The surface covered by the nanobody joined a helical stretch of the target to a neighbouring loop and strand, and mixed hydrophobic side chains with charged and polar ones. The target was an SCP2 domain-containing protein from a Nitrososphaeria archaeon. All structures and binding effects described here were computed, and none was measured.

Target sequence: MDEKIDSDQQSEPLMLYLKKKIEEYSKRPEIMEKLSGIEASVQVRPVDDKPFFLRVSGGFIEINEGELIDPLVTVIARKNDLKKLIDREADPFVYYFAGKIRVTGRVFEAAELLRILLKEIK

Starting nanobody: QVQLVESGGGLVQAGDSLRVSCAGSGFPFRFFALGWFRQAPGKEREFVASISARGSTNYADSVRGRFTISRDNAESMMYLQMNSLKPEDTAVYYCAAGLDFGPSMIEPEDFTYWGQGTQVTVSS

Predicted complex (target, then binder):
């Protein structure tokens, strides 16, 4: 069963999974209102999937494969750990201090933005 | 509940103009890319036009210069103005919406939400 779960997760790119989840949340106007006040860029580097980036500006969300030159933060982790964070099955601060995710860049600023966003998502 | 509702289809003569509309509800309309697709009987659904959340437009070659897509975010409406209609434009026209993650909103897979369609018939 563990191998089947790994195979299913490896068959769907993490970027596509994230897009689907963000779109589900985007129907909620209170979330999109919060995003309109945020300027952020996140480079995501799964150790076992393709790198991609997320850029939020003026309420718009850009997600595409590749790398940003100067992201606010870079997040490095296993695909499955990132998926658990996306699904809110794991606490990002616990994962950070446990070393399950490596975060470089302006980490304090990114954590404050994440805290603001998670307060609106129940 | 996300809803997309098309209207304005009908029977027209070749050379006529027709405007079809799409009303969106249940999502923050201004952040979504919007598109028109069409499907004739026995054919695959094909891209007609799209408009990004920031207003950039794309058109299929077969309609470029004849059709104009537009959006009114205040009224949560999208429009397709169809001029110089031809019998080959006969199809069911579908409104589509998807969260705008950047450029290239031209494939059906780029759009999550779909309307029921409105019939446009162009007689010769």
């Amino acid at each position: 069963m563990d191998e089947k779960i790994d195979s299913d997760q490896q068959s769907e790119p993490l970027m596509l999974y994230l897009k689907k989840k963000i779109e589900e949340y985007s129907k909620r106007p209170e979330i999109m209102e919060k995003l309109s006040g945020i300027e952020a860029s996140v480079q995501v580097r799964p150790v076992d999937d393709k790198p991609f980036f997320l850029r939020v500006s003026g309420g718009f969300i850009e997600i595409n494969e590749g790398e940003l030159i100067d992201p606010l933060v870079t997040v490095i982790a296993r695909k499955n750990d990132l998926k658990k964070l996306i699904d809110r099955e794991a606490d990002p601060f616990v994962y950070y201090f446990a070393g399950k995710i490596r975060v470089t860049g302006r980490v304090f600023e990114a954590a404050e933005l994440l805290r603001i966003l998670l307060k609106e998502i129940k | 509940q996300v809803q997309l509702v098309e209207s304005g289809g009908g029977l027209v003569q070749a050379g006529d103009s027709l405007r079809v509309s799409c009303a969106g509800s249940g999502f923050p309309f201004r952040f979504f890319a919007l598109g028109w697709f069409r499907q004739a009987p026995g054919k695959e659904r094909e891209f007609v036009a799209s408009i990004s959340a920031r207003g950039s437009t794309n058109y299929a070659d077969s309609v470029r210069g004849r059709f104009t897509i537009s959006r009114d975010n205040a009224e949560s409406m999208m429009y397709l103005q169809m001029n110089s209609l031809k019998p080959e434009d006969t199809a069911v026209y579908y409104c589509a919406a998807g969260l705008d993650f950047g450029p290239s909103m031209i494939e059906p897979e780029d759009f999550t939400y779909w309307g029921q369609g409105t019939q446009v018939t162009v007689s010769s």

Residues are numbered sequentially along each chain, without an antibody numbering scheme. Each candidate was built from, and compared with, the best design so far, called the template.

## Candidate 1: P28K

The binder's Pro28, in CDR1, rested against target Ser26, Lys27, Pro29 and Met32. Its replacement by lysine was predicted to diminish binding greatly. The variant could not be placed reliably, perhaps because a flexible, charged chain was a poor substitute for the compact ring.

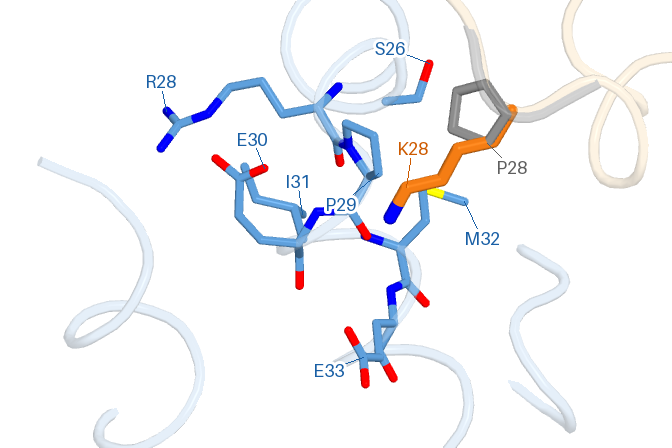
P28K overlaid on the template's pose near target Ser26, Pro29 and Met32, with the old side chain gray, the new one orange and target residues blue. The close-ups each come from a single predicted structure, whose polar contacts are dashed; a bond that most other predictions lack is treated as absent in the text.

## Candidate 2: F32S/D100T/F101L

Phe32 in CDR1 lay against target Ser26, while Asp100 in CDR3 grazed target Ile61. The binder's Phe101 contacted target Lys19, Ile22, Ile61 and Ile63, sharing a backbone hydrogen bond with the last. The triple mutant was far inferior by the score and had no dependable pose. Losing two aromatic rings may have cost packing, although no mutation could be singled out.

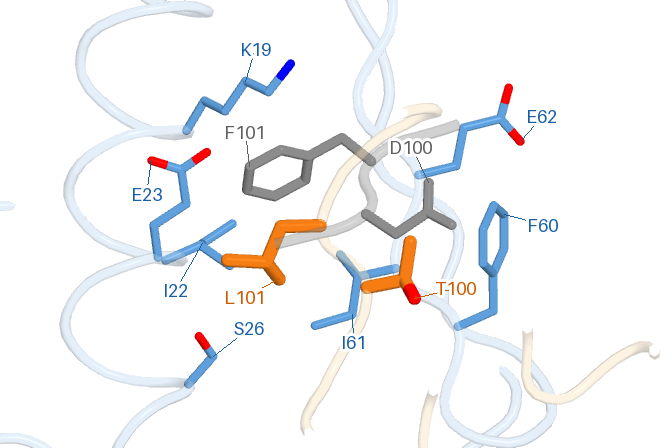
F101L and D100T near target Lys19, Ile22 and Ile61.

## Candidate 3: L99V

Leu99 in CDR3 sat against target Ile22, Glu23 and Ser26, its backbone hydrogen-bonded to Glu23. With valine, the modelled interface deteriorated sharply, leaving no trustworthy arrangement. Valine is shorter and branches closer to the backbone, so it may have failed to reach the helix.

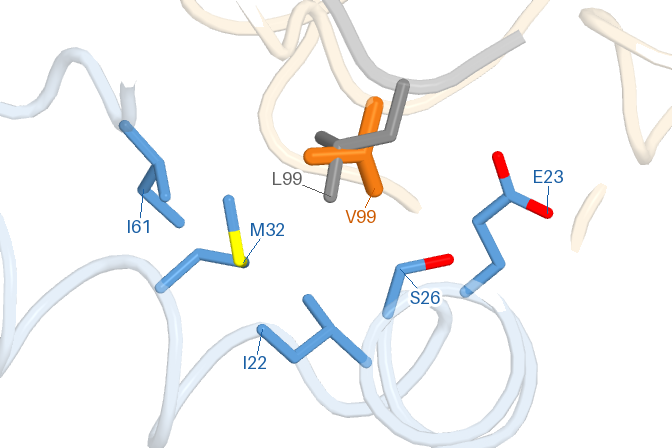
L99V beside target Ile22, Glu23 and Ser26.

## Candidate 4: F32H/E107R

The binder's Phe32 touched target Ser26, whereas Glu107 in CDR3 had no lasting contact. The double mutant was superior by the score and became the template. His32 hydrogen-bonded to target Glu23, which a phenylalanine side chain cannot do, and target Lys27 exchanged its contact with binder Pro28 for one with Tyr113. Arg107 found no steady partner, but either mutation could have contributed.

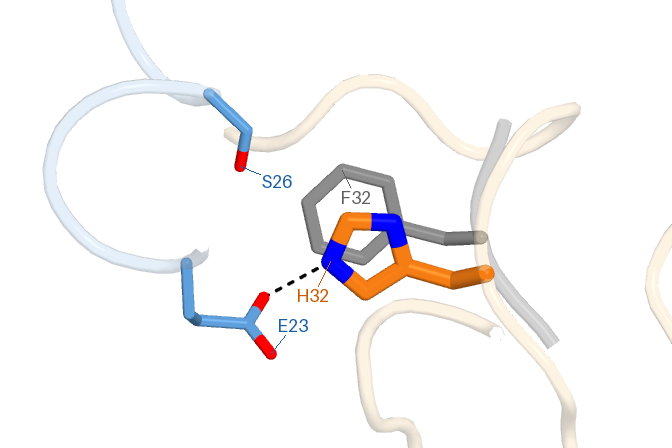
F32H beside target Glu23 and Ser26.

## Candidate 5: H32F/P108E

The binder's His32, bonded to target Glu23, reverted to phenylalanine, and Pro108, a CDR3 residue without stable contacts, became glutamate. Together they were predicted to diminish binding. Phe32 only brushed target Glu23 and Ser26, while binder Pro28 regained target Lys27. The lost hydrogen bond was a plausible cause, as was the altered charge or flexibility of CDR3.

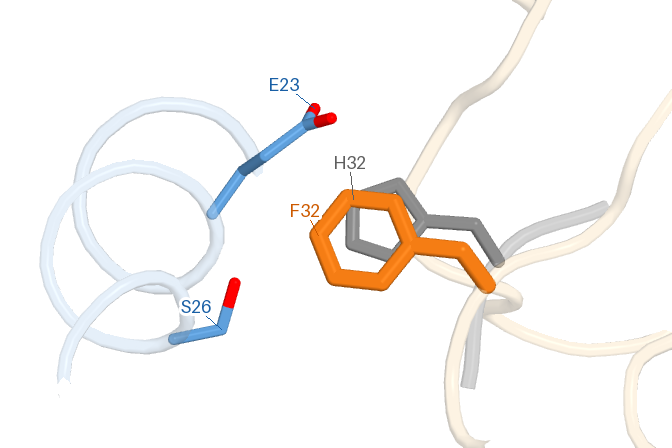
H32F next to target Glu23 and Ser26.

## Candidate 6: L99M/T112S

In CDR3, Leu99 contacted target Ile22, Glu23 and Ser26, and Thr112 both touched and hydrogen-bonded to Glu23. The candidate was about level by the score, and the template was retained. Met99 and Ser112 kept the hydrogen bonds to target Glu23, which probably made up for little or no gain elsewhere: Met99 no longer reached target Ile22, and Ser112 lost threonine's packing.

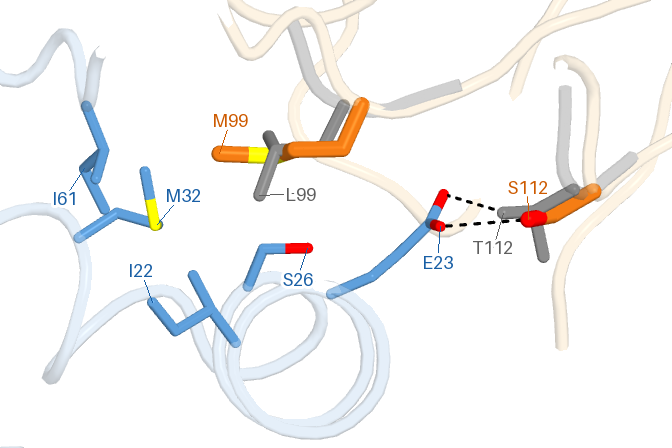
L99M and T112S near target Ile22, Glu23 and Ser26.

## Candidate 7: F31Y/D100M/P103K

Phe31 in CDR1 lay on target Met32, Gly59 and Phe60; in CDR3, Asp100 skimmed target Ile61 and Pro103 met target Asn64. Predicted binding diminished steeply with the three mutations, and no reliable complex emerged. A hydroxyl in a nonpolar patch or a loop loosened by losing proline could have been responsible, but the effects were inseparable.

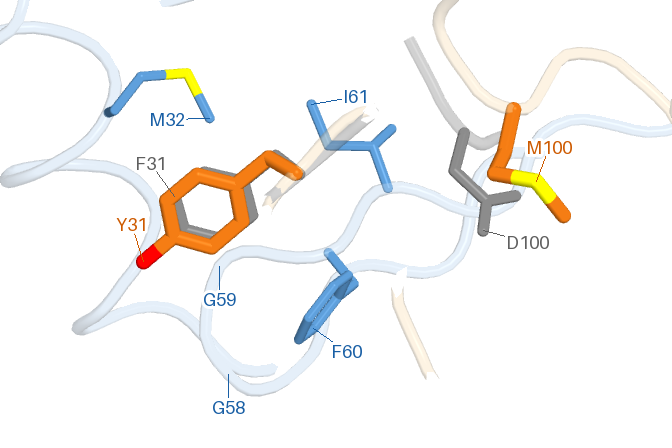
F31Y and D100M overlaid on the template's pose near target Met32, Gly59, Phe60 and Ile61.

## Candidate 8: R107E

The binder's Arg107, which had no persistent target contact, reverted to glutamate. This single mutation was far inferior by the score. Glu107 likewise had no partner, so contacts did not explain the result; longer-range electrostatics or loop conformation might. The reversal suggested that E107R had mattered in candidate 4.

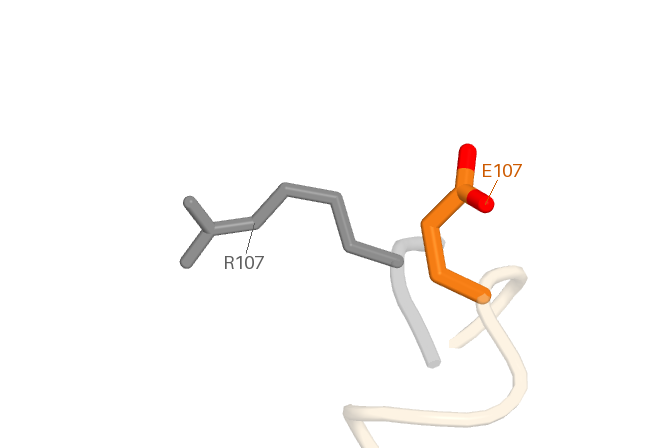
R107E, with no target residue close enough to be drawn.

## Candidate 9: G98N/L99F/Y113W

All three CDR3 residues faced target Glu23: Gly98 marginally, Leu99 while also touching target Ile22 and Ser26, and Tyr113 while also touching target Lys27. On their mutation, the modelled interface deteriorated. Asn98 bonded to Glu23 and Phe99 reached target Met32 and Ile61, but Glu23 lost its hydrogen bonds to the backbone of binder residue 99 and to His32, which turned to target Ser26. The added bulk may have disrupted this polar network.

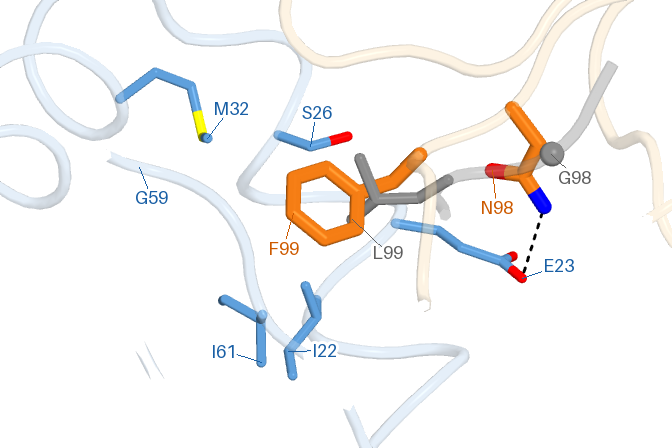
L99F and G98N among target Ile22, Glu23, Ser26, Met32 and Ile61.

## Candidate 10: N58E

Asn58 in CDR2 made no sustained contact with the target. Glutamate there was predicted to diminish binding. It made none either, leaving the loss without a direct structural explanation.

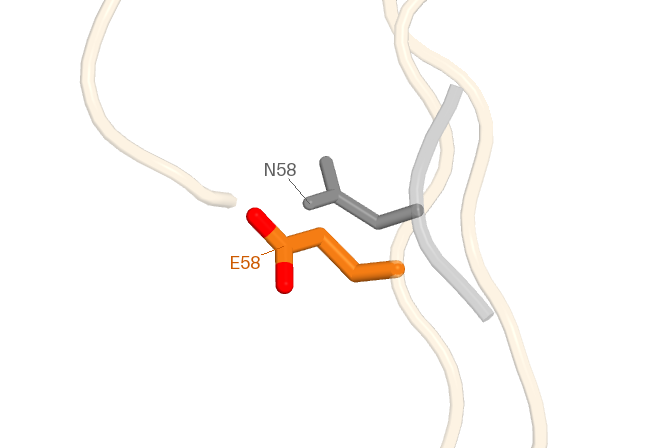
N58E, with no target residue within drawing range.

## Candidate 11: P28A/R54H/D100N

The binder's Pro28 touched target Ser26 and Met32, Arg54 in CDR2 leaned on target Phe60, and Asp100 grazed target Ile61. The resulting candidate was inferior by the score. Ala28 gained a backbone hydrogen bond with target Ser26, binder Arg30 formed a salt bridge with target Glu33, and His54 and Asn100 kept their predecessors' contacts. However, binder His32 again left target Glu23 for Ser26, and Thr112 lost its packing against Glu23, losses that possibly outweighed the gains.

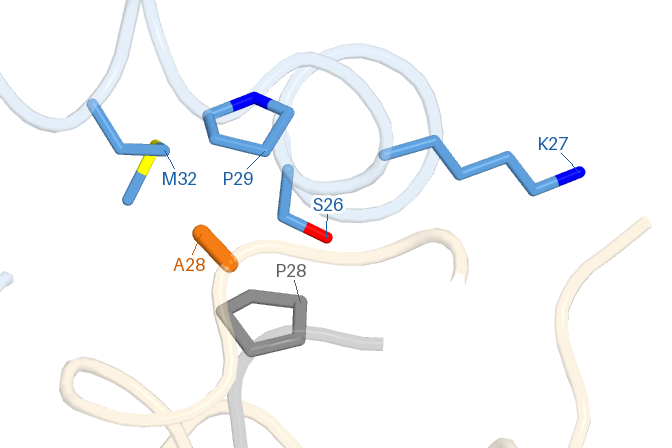
P28A beside target Ser26, Lys27, Pro29 and Met32.

## Candidate 12: G98S/L99M/T112S

The mutations of binder Leu99 and Thr112, both bonded to target Glu23, were repeated alongside a serine for Gly98, which scarcely reached that glutamate. The modelled interface improved, and this candidate became the template. Ser98 added a hydrogen bond to Glu23 while the others persisted, and Met99 spanned target Ile22, Glu23, Ser26, Met32 and Ile61. Only G98S distinguished it from candidate 6, so the serine made the difference in this background, probably by supplying a donor without crowding its neighbours.

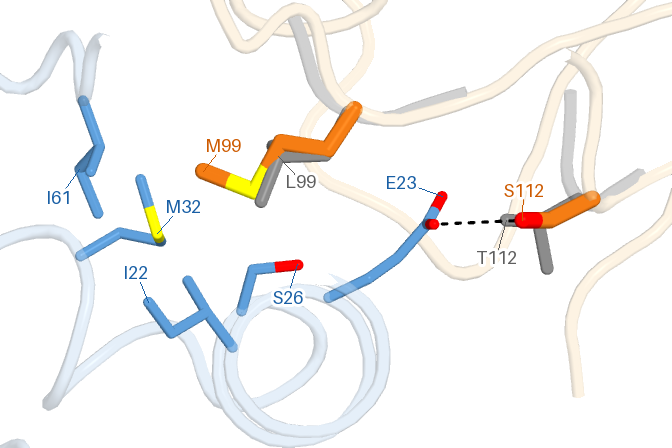
L99M and T112S with target Ile22, Glu23, Ser26, Met32 and Ile61.

## Candidate 13: H32W

The binder's His32 was hydrogen-bonded to target Glu23. Tryptophan in its place was predicted to boost binding and was carried forward. Trp32 lay against target Glu23 and Lys27 and bonded to Ser26, while binder Tyr113 exchanged its packing for hydrogen bonds to target Glu24 and Lys27. The indole probably suited the helix by combining a broad face with a donor, while other binder groups still satisfied Glu23.

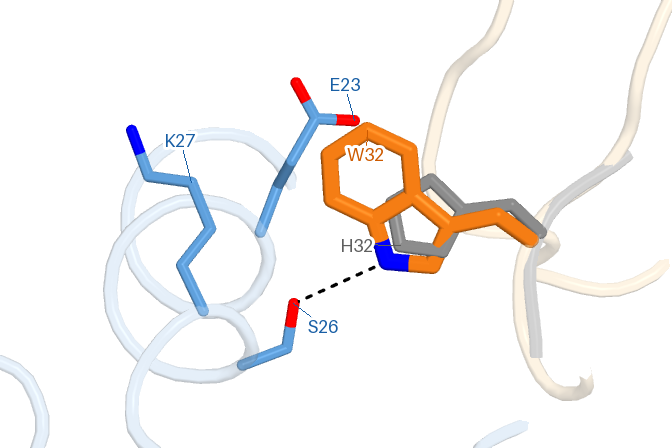
H32W beside target Glu23, Ser26 and Lys27.

## Candidate 14: F101W

The binder's Phe101 sat among target Lys19, Ile22, Ile61 and Ile63. Enlarging it to tryptophan gave a candidate far inferior by the score. No convincing pose was found, suggesting that this site could not accommodate the larger ring.

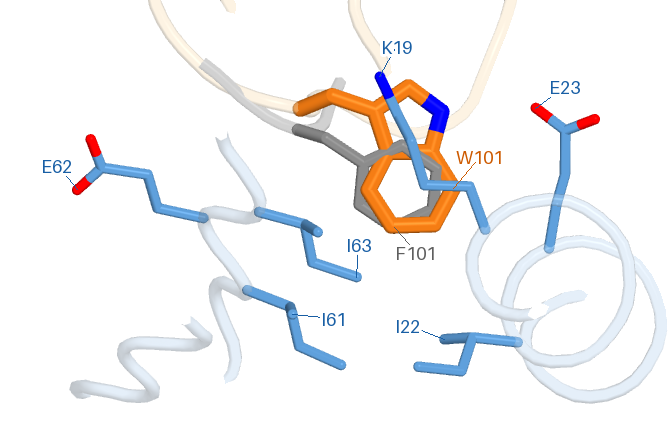
F101W among target Lys19, Ile22, Ile61 and Ile63.

## Candidate 15: R30K/S98K/M99D

Arg30 in CDR1 lightly touched target Phe60. Binder Ser98 and Met99 both bonded to target Glu23, and Met99 also covered target Ile22, Ser26 and Ile61. With all three mutated, the modelled interface deteriorated severely, and the binder's placement became uncertain. Aspartate beside two isoleucines was a likely liability, though the loss of the small serine could also have counted.

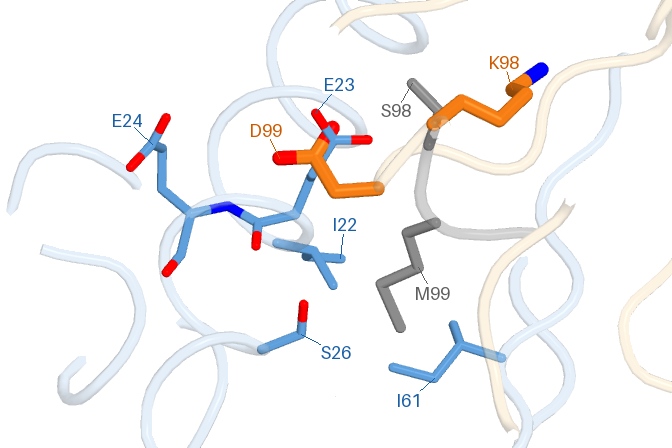
M99D and S98K overlaid on the template's pose near target Ile22, Glu23 and Ile61.

## Candidate 16: P28Y

The binder's Pro28 still rested on target Ser26 and Met32. Tyrosine was predicted to diminish binding substantially. It touched target Pro29 and Met32 but lost Ser26. Together with P28K, this implied that the position needed proline's compact shape or its backbone restraint.

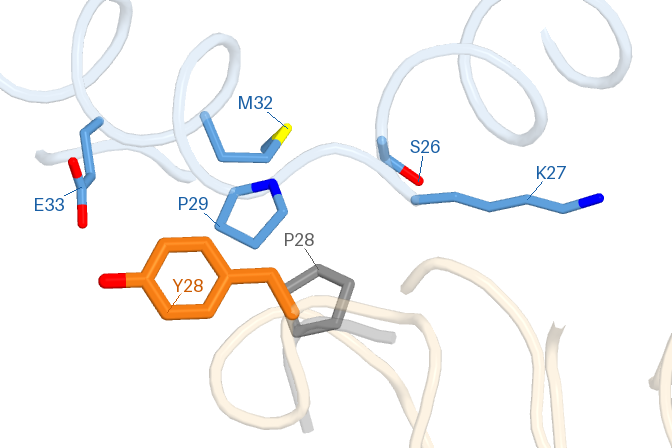
P28Y near target Ser26, Pro29 and Met32.

## Candidate 17: R54I/D100V

Binder Arg54 contacted target Phe60, and Asp100 lay at the fringe of target Ile61. The candidate with hydrophobic replacements proved far inferior by the score. With no dependable pose, the cause remained unclear, although either branched side chain might have altered its loop.

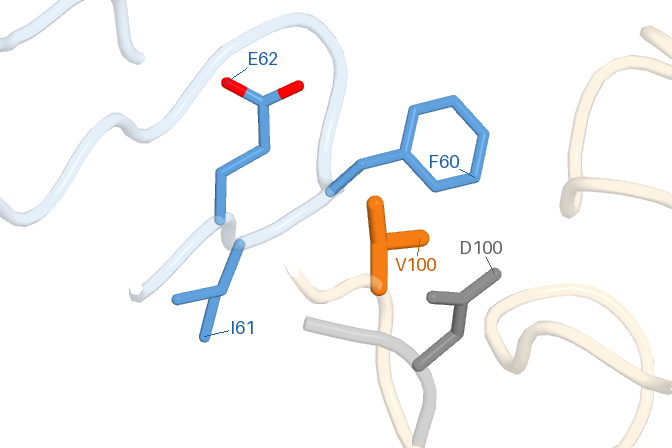
D100V beside target Phe60, Ile61 and Glu62.

## Candidate 18: F101M

The binder's Phe101 bridged Lys19 and Ile22 of the target helix and Ile61 and Ile63 of the strand. With methionine, the modelled interface deteriorated greatly. Met101 kept the helix contacts and the backbone bond to Ile63 but lost its packing against both strand isoleucines. A slender chain apparently could not fill the space occupied by the ring.

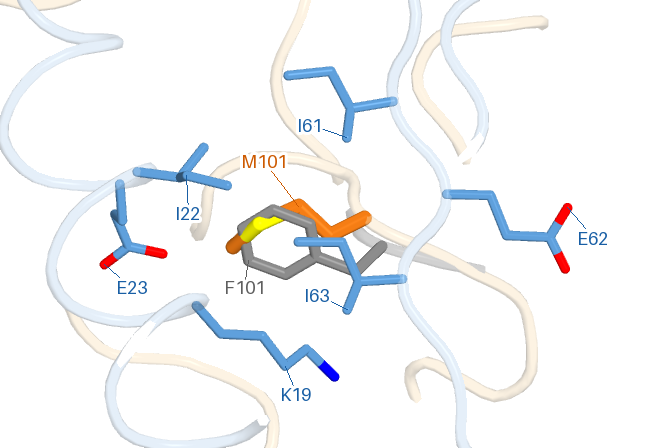
F101M among target Lys19, Ile22, Ile61 and Ile63.

## The final design and the target's preferences

Candidate 13 was the best overall. It carried F32W/G98S/L99M/E107R/T112S, was far superior to the start by the score, and had a confidently predicted interface.

Final nanobody: QVQLVESGGGLVQAGDSLRVSCAGSGFPFRFWALGWFRQAPGKEREFVASISARGSTNYADSVRGRFTISRDNAESMMYLQMNSLKPEDTAVYYCAASMDFGPSMIRPEDFSYWGQGTQVTVSS

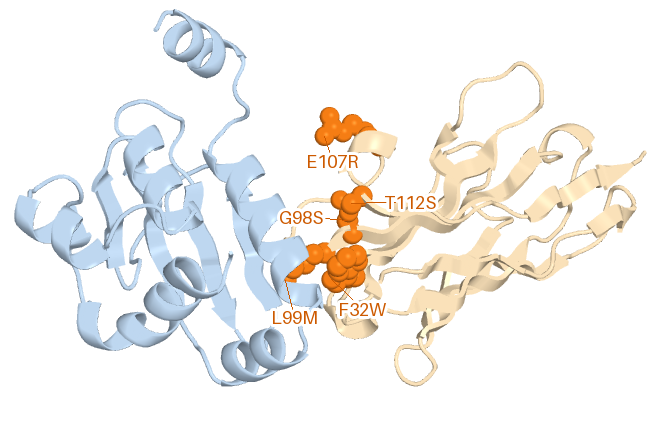
The final complex, with the target pale blue, the binder pale orange and side chains that differ from the start as orange spheres.

On the target's hydrophobic surface, the predictions favored phenylalanine at binder position 101, between helix and strand, and leucine or methionine at 99. Proline was preferred at 28. Binder Phe31, Ala53 and Arg54 covered target Phe60, although none was tested alone.

On the polar side, they favored hydrogen bonds to target Glu23 from small hydroxyl-bearing side chains at binder positions 98 and 112 and from the backbone at 99. Position 32 did best with an aromatic donor, particularly tryptophan, with binder Tyr113 engaging target Glu24 and Lys27. Arginine was preferred to glutamate at 107 despite lacking a steady contact.

The predictions argued against large side chains at 28, valine at 99, tryptophan or methionine at 101, and glutamate at 58 or 107. Less certainly, because the mutations came in groups, they also disfavored bulky or charged residues at 98 and 99 and any replacement tried for the binder's Asp100.